Designing a minibinder for a bacterial blue copper domain protein

How does a helical binder grip a surface of loops and short strands where aromatic rings sit among small polar groups and a positive charge? It has to cover the rings without leaving their polar neighbours short of partners. That is the problem this site on a bacterial blue (type 1) copper domain-containing protein poses for a 93-residue minibinder.

Target sequence: MKNLFILTISVLLITSCAKSDNDDDDSYSSSTSGNNSDSSNISDNATTFTVTVSYGKYYLDGVSTKSIKLKKGNTYYFDLSHSSTNTHPFFISTSSSGGNYNDEYTSGITNSRETTGTLTFVIPSNLSSNLYYNCGAHSGMGGLITIE

Starting binder: QSKKKLSKKELKKLADEALDNIVKNNSKKELKKKFKKDPWKAMDMFFSYLRKRISEEQIHKLMKILSKETPNGFKNEDDVVEYIIKEIFKKMQ

Predicted structure:
């Protein structure tokens, strides 16, 4: 049932996203350049990332090792409900290495180091350095978080 | 167009080269210690070599080929890790 719901939503977005505006996402050369979330299938202002794993890499919303930009004061969610994450405890780190929790960042974070459920990250307003999402079990597995 | 410039034979040769690179640069004792501590490292080493040389699409094609040549295929990442470790030590015998 839930997979059917997810598939239905994904199929609709996939089948129409290129057409939702027809490849005219490129037409945003004017003042729309800042607004054209319509050329975005799913908004680039998304606050929830679907996390999956394939061949030792995280995918966020289907993008391998996606680098993400998070805004100070905003709240973000990393959805770990997909079974591919079951062996990959997800956490936020100050370094790109992963494979242990020595460099774990915990401020504003709920449910760190989980393999399922949702990690919630409330971005502290005074955070000025880049971070990483990492796997606690496997070194070299993670991606860049830019704070803005 | 150039997406398919590597044939099945060429992809398998590249996989063999990835294994050779691991074997060439490490002793058997070092790899046994490393993989006992972290079997996942075998997958990291193997795919690091491939990712520098071919696209994700070609990697998925290669892994589909290798899965068909493995008795039960690859059902999960642990099966892939086991395959890579087996192939490494097979080359070191």
């Amino acid at each position: 049932m839930k997979n059917l719901f997810i598939l239905t939503i994904s199929v609709l977005l996939i089948t129409s996203c290129a057409k939702s505006d027809n490849d005219d996402d490129d037409s945003y050369s004017s003042s729309t350049s800042g607004n054209n979330s319509d050329s975005s299938n799913i908004s680039d202002n998304a606050t929830t990332f679907t996390v999956t794993v394939s061949y030792g890499k995280y995918y966020l919303d289907g993008v391998s090792t996606k680098s993400i930009k998070l805004k100070k004061g905003n709240t973000y969610y990393f959805d770990l409900s997909h079974s591919s994450t079951n062996t990959h405890p997800f956490f936020i780190s100050t370094s790109s290495s992963g494979g242990n929790y020595n460099d774990e960042y915990t401020s504003g974070i709920t449910n760190s180091r989980e393999t399922t459920g949702t990690l919630t990250f409330v971005i502290p307003s005074n955070l000025s350095s880049n971070l990483y999402y990492n796997c606690g079990a496997h070194s070299g597995m993670g991606g860049l978080i830019t704070i803005e | 167009q150039s997406k398919k410039k590597l044939s099945k034979k060429e992809l398998k040769k590249l996989a063999d080269e990835a294994l050779d690179n691991i074997v060439k640069n490490n002793s058997k004792k070092e790899l046994k210690k490393k993989f006992k501590k972290d079997p996942w490292k075998a997958m990291d080493m193997f795919f690091s070599y491939l990712r520098k040389r071919i696209s994700e699409e070609q990697i998925h094609k290669l892994m589909k080929i290798l899965s068909k040549e493995t008795p039960n295929g690859f059902k999960n990442e642990d099966d892939v890790v086991e395959y890579i470790i087996k192939e490494i030590f097979k080359k070191m015998q």

Structures and outcomes here are computed, not measured, with each effect inferred from how a prediction model scores the interface. Each candidate is made from the working design, the best so far, and compared with it.

What happens with E56K and M63L, both in helix 4? The binder's Glu56 forms a salt bridge with target Lys57, and its Met63 rests against target Tyr55.

Result: The modelled interaction gets much weaker, and no reliable pose emerges. Turning a salt bridge into a pair of positive charges is a plausible cause, though the branched leucine may also fit poorly.

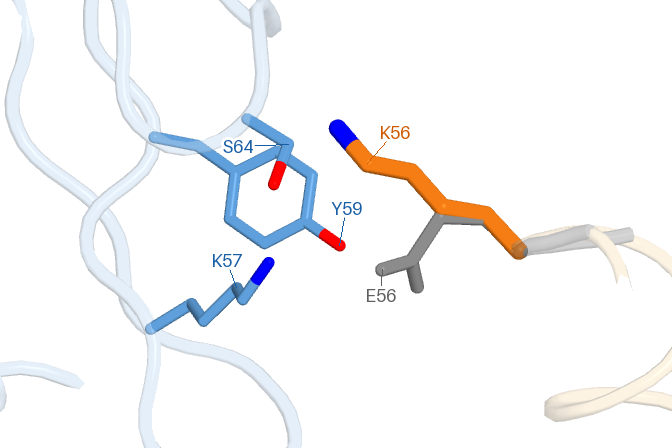
E56K laid onto the earlier pose, with the old side chain gray, the new one orange, and target Lys57, Tyr59 and Ser64 blue. Dashes in these pictures mark polar contacts in a single prediction; the text follows the consensus of the predictions, so the two can differ.

What does S48D do in helix 3, where the binder's Ser48 has no steady contact with the target?

Result: This candidate is superior by the score and becomes the working design. The binder takes a different pose, with its Asp48 just brushing target Lys57. The negative charge may complement that lysine even without a firm salt bridge.

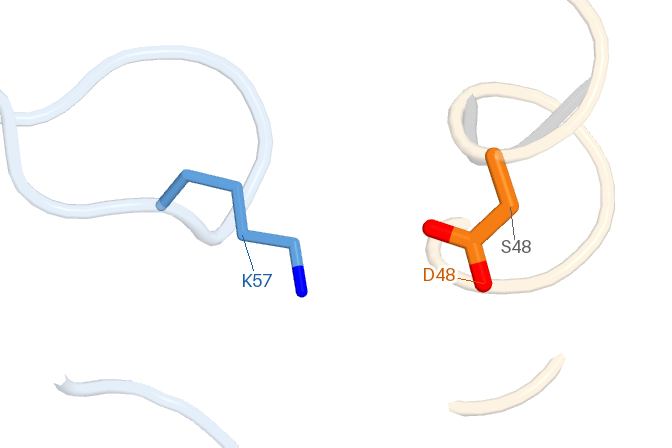
S48D beside target Lys57, with the old binder laid onto the new pose.

How do K34L and F47Q fare together? The binder's Lys34, in helix 2, has no steady target partner, while its Phe47, in helix 3, lies against target Tyr55.

Result: The pair is far inferior by the score and is dropped. The binder cannot be placed with confidence. Losing the contact between aromatic rings is the likelier explanation, but F47Q is not tested alone.

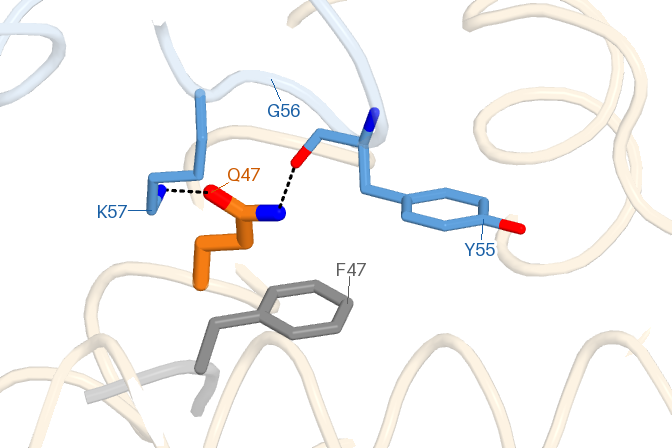
F47Q with target Tyr55, Gly56 and Lys57.

What about M43F in helix 3, where the binder's Met43 touches target Tyr55?

Result: The modelled interaction weakens and the pose is uncertain, so methionine stays. With these particular neighbours, a rigid ring may be harder to accommodate than a flexible chain.

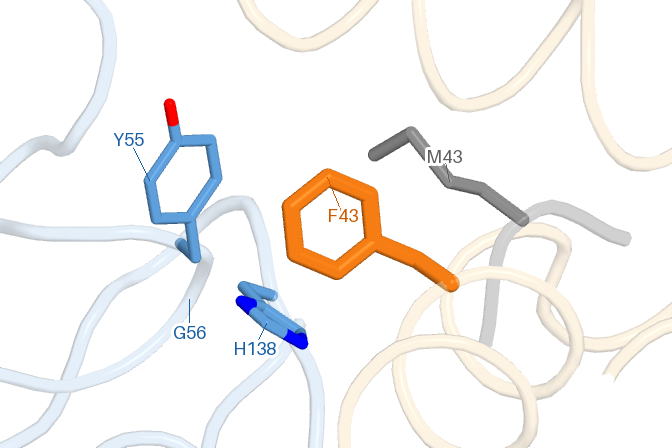
M43F with target Tyr55, Gly56 and His138.

And M43V, which gives that same contact with target Tyr55 to a valine?

Result: By the score it is far inferior to the working design, and it yields no dependable pose. Valine may be too short to reach the tyrosine, and its branching next to the backbone generally suits helices poorly.

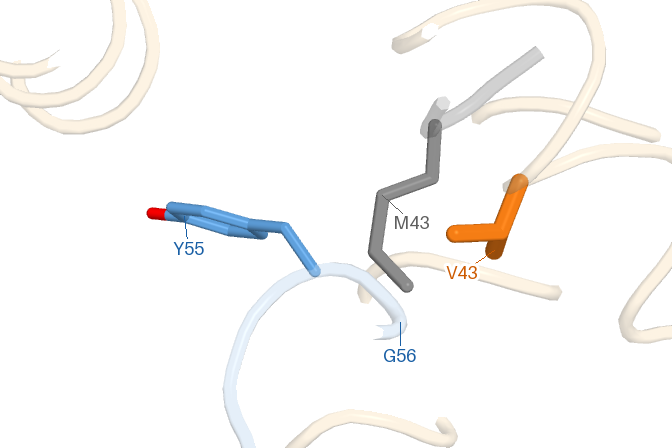
M43V with target Tyr55 and Gly56.

What if M43F comes with S67D? The binder's Met43 meets target Tyr55, whereas its Ser67, in helix 4, makes no lasting contact.

Result: The modelled interaction is weaker, and neither substitution is kept. In a different pose, binder Phe43 lies against target Tyr55, Gly56 and His138, and binder Asp67 meets target Ile6. These extra contacts do not explain the decline.

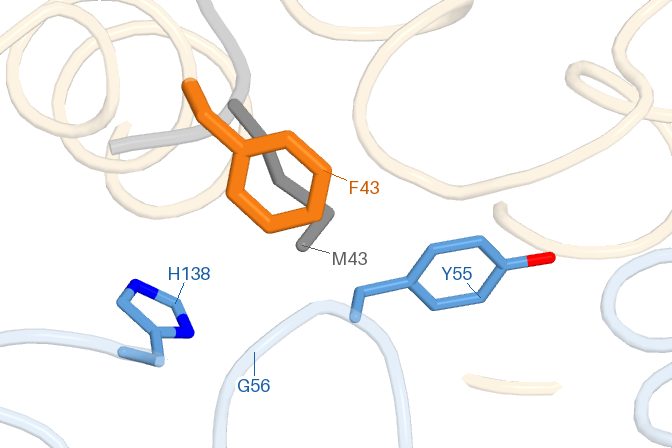
M43F in this candidate, with target Tyr55, Gly56 and His138.

What follows from K64D, a charge reversal in helix 4? The binder's Lys64 only grazes target Asp26 and Ser27.

Result: The score is about unchanged, and the working design stands. The pose shifts and binder Asp64 has no steady partner, suggesting that the lysine's glancing contacts contribute little.

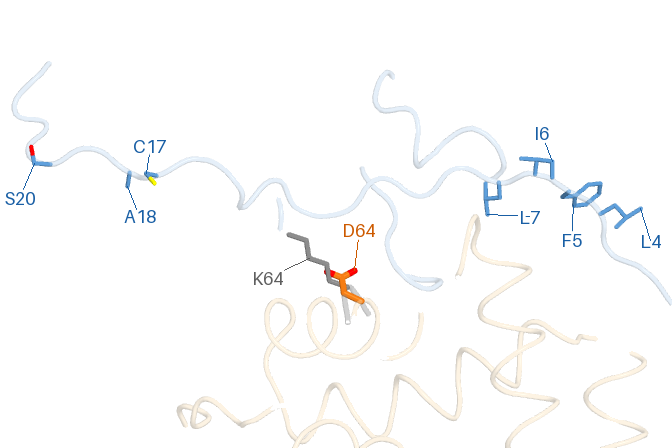
K64D with target residues including Leu4, Phe5, Ile6 and Leu7.

How does the binder respond to M43F, D44M and E77D? In helix 3, its Met43 touches target Tyr55 and its Asp44 has no steady contact. In helix 5, its Glu77 hydrogen bonds to target His88 and the backbone of target Gly56.

Result: The modelled interaction gets much stronger, and all three are carried forward. In a new pose, binder Asp77 keeps both hydrogen bonds and also nestles against target Tyr55 and His88. Binder Phe43 covers target Tyr55 and Gly56, while binder Met44 skims target Ser139. The shorter acid may draw the surfaces together so that the ring fits. Since M43F alone is unfavorable, the gain seems to need one or both of its companions.

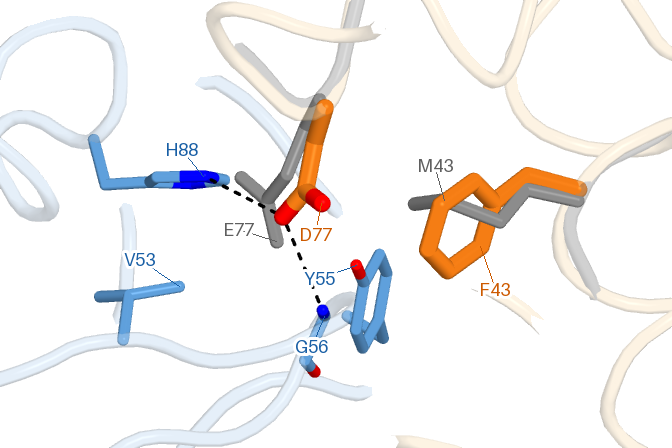
E77D and M43F with target Val53, Tyr55, Gly56 and His88, the old binder laid onto the new pose.

What comes of N21Y, K61Y and Y83F, in helices 1, 4 and 5? None of the replaced residues consistently touches the target.

Result: The modelled interaction stays about the same, so the trio is left behind. Although the pose shifts, none of the new rings finds a steady partner on the target.

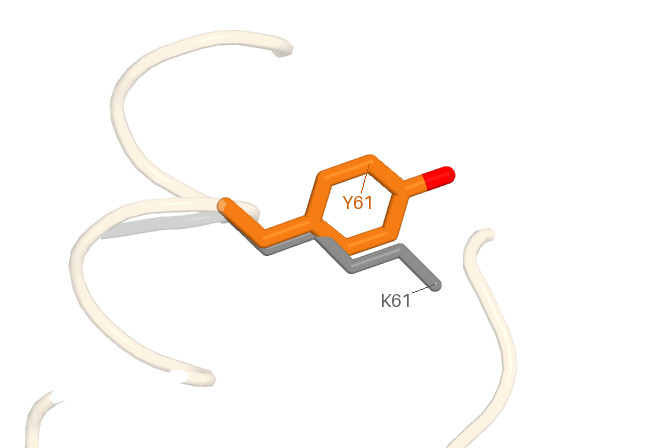
K61Y, with the old binder laid onto the new pose and no target residue close enough to draw.

What does R51Q do in helix 3? The binder's Arg51 hydrogen bonds to the backbone of target Tyr55 and lies against target Lys57, which is also positive.

Result: The modelled interaction strengthens, and R51Q joins the working design. Binder Gln51 only lightly touches target Lys57, and in the shifted pose binder Glu56 gains hydrogen bonds to target Tyr59 and Ser64. These bonds and the relief of charge repulsion probably outweigh the lost backbone bond.

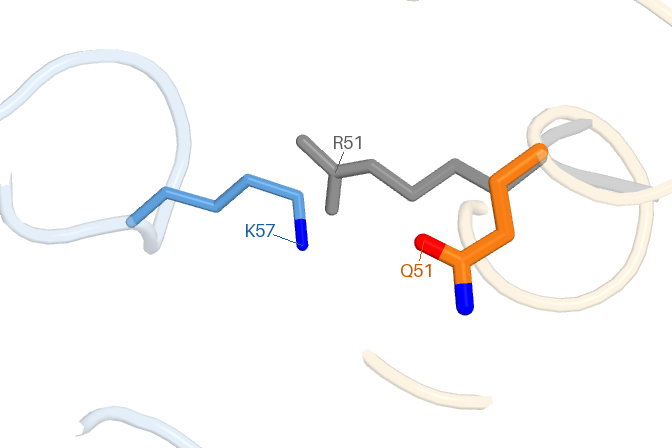
R51Q beside target Lys57, with the old binder laid onto the new pose.

How does S67M fare in helix 4, where the binder's Ser67 still has no lasting target contact?

Result: It is inferior by the score, and serine stays. The pose shifts, but the methionine gains no steady partner, so the contacts offer no explanation.

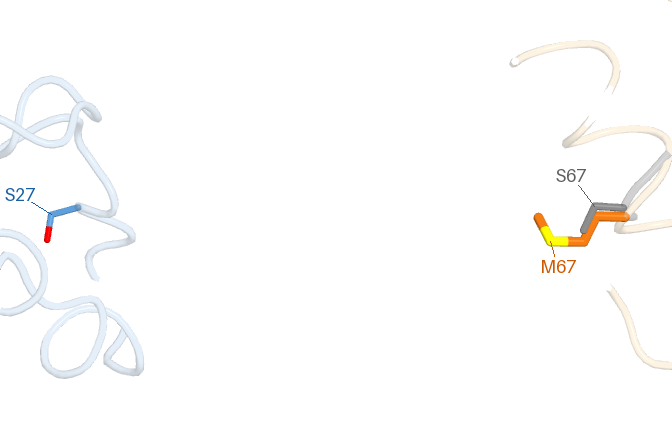
S67M with target Ser27.

What happens with two tyrosines, M44Y and N76Y? The binder's Met44, in helix 3, grazes target Ser139, and its Asn76, in a loop, rests on target Thr87.

Result: A much weaker modelled interaction rules the pair out, and no trustworthy pose is found. Either ring could crowd the target's loops, but their effects cannot be separated.

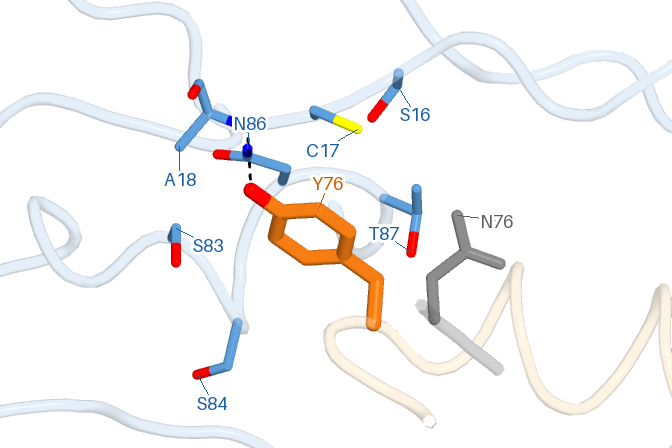
N76Y with target residues including Ser83, Ser84, Asn86 and Thr87.

What about K34L with V81T? Neither the binder's Lys34, in helix 2, nor its Val81, in helix 5, has a steady target contact.

Result: Superior by the score, this candidate becomes the working design. The pose shifts, yet neither new residue steadily engages the target. The benefit may be indirect and cannot be assigned to either one.

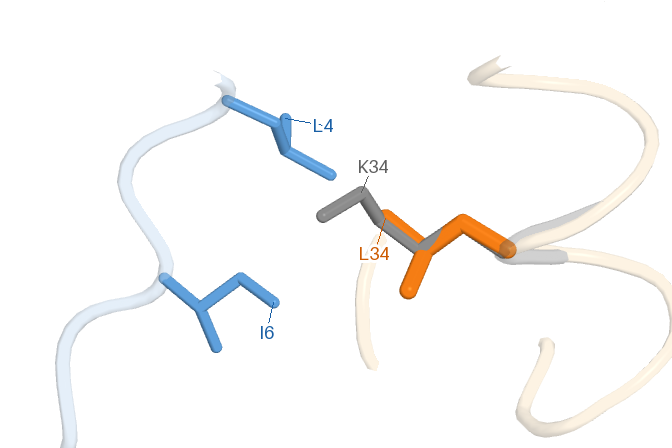
K34L with target Leu4 and Ile6, the old binder laid onto the new pose.

What does L31F do in helix 2, where the binder's Leu31 makes no consistent contact with the target?

Result: The modelled interaction gets weaker, so leucine is retained. The pose shifts and the phenylalanine also lacks a target partner. Contacts leave the loss unexplained, though the larger ring might disturb the binder's own packing.

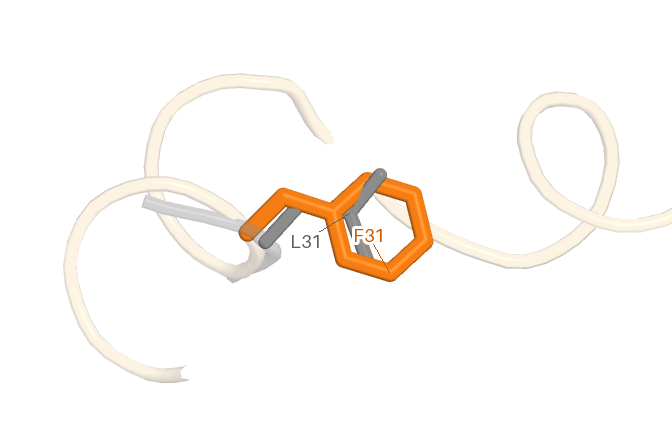
L31F, with the old binder laid onto the new pose and no target residue near enough to show.

How does V80Y fare in helix 5, where the binder's Val80 sits against target Tyr55?

Result: It is far inferior by the score and is not kept. Binder Tyr80 still touches target Tyr55, but the pose shifts. Its bulk may push neighbouring contacts out of alignment.

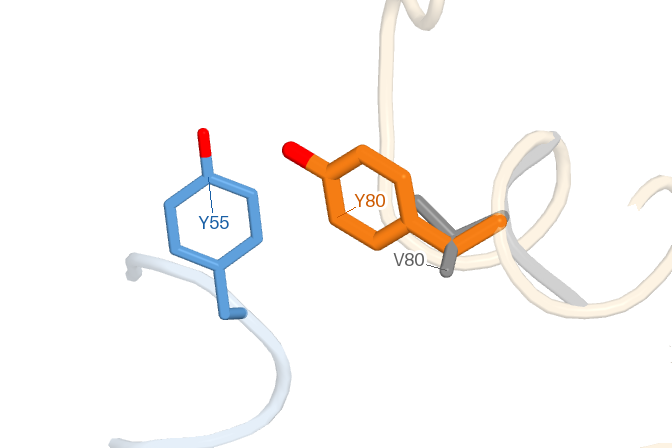
V80Y with target Tyr55, the old binder laid onto the new pose.

The best design overall carries K34L, M43F, D44M, S48D, R51Q, E77D and V81T. Its modelled interaction is much stronger than the starting binder's, and its interface is predicted with confidence.

Final binder: QSKKKLSKKELKKLADEALDNIVKNNSKKELKKLFKKDPWKAFMMFFDYLQKRISEEQIHKLMKILSKETPNGFKNDDDVTEYIIKEIFKKMQ

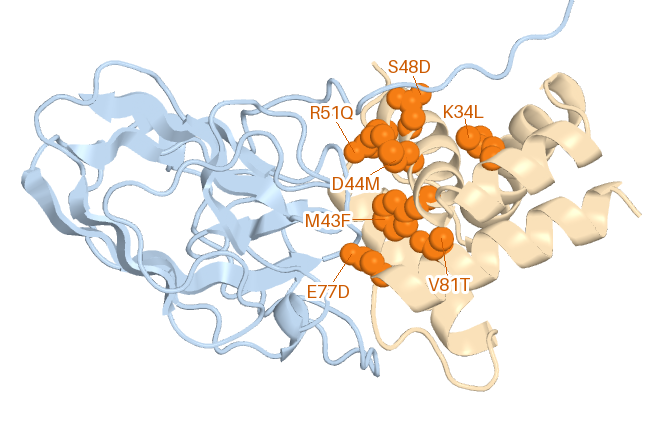
The whole final complex, with the target pale blue, the binder pale orange and side chains that differ from the start as orange spheres.

For this target, the predictions favor a binder that surrounds target Tyr55 with aromatic and nonpolar side chains, here the binder's Phe43, Phe47, His60, Met63 and compact Val80. Phenylalanine at binder position 43 is favored only in the combination with Met44 and Asp77. Nearby, binder Trp40 covers target Gly56 and His138 and hydrogen bonds to the backbone of target Ser139.

Around that cluster, they favor acids that accept hydrogen bonds. Binder Asp77 pairs with target Tyr28, His88 and the Gly56 backbone, binder Asp78 with target His138, and binder Glu56 with target Tyr59 and Ser64. Near target Lys57, acidic or neutral side chains such as the binder's Asp48 and Gln51 are preferred.

The predictions argue against positive charge beside that lysine, valine at binder position 43, tyrosine at 80, methionine at 67 and phenylalanine at 31. Less certainly, because the substitutions come in pairs, they also discourage removing the ring at binder position 47 or adding bulky rings at 44 and 76.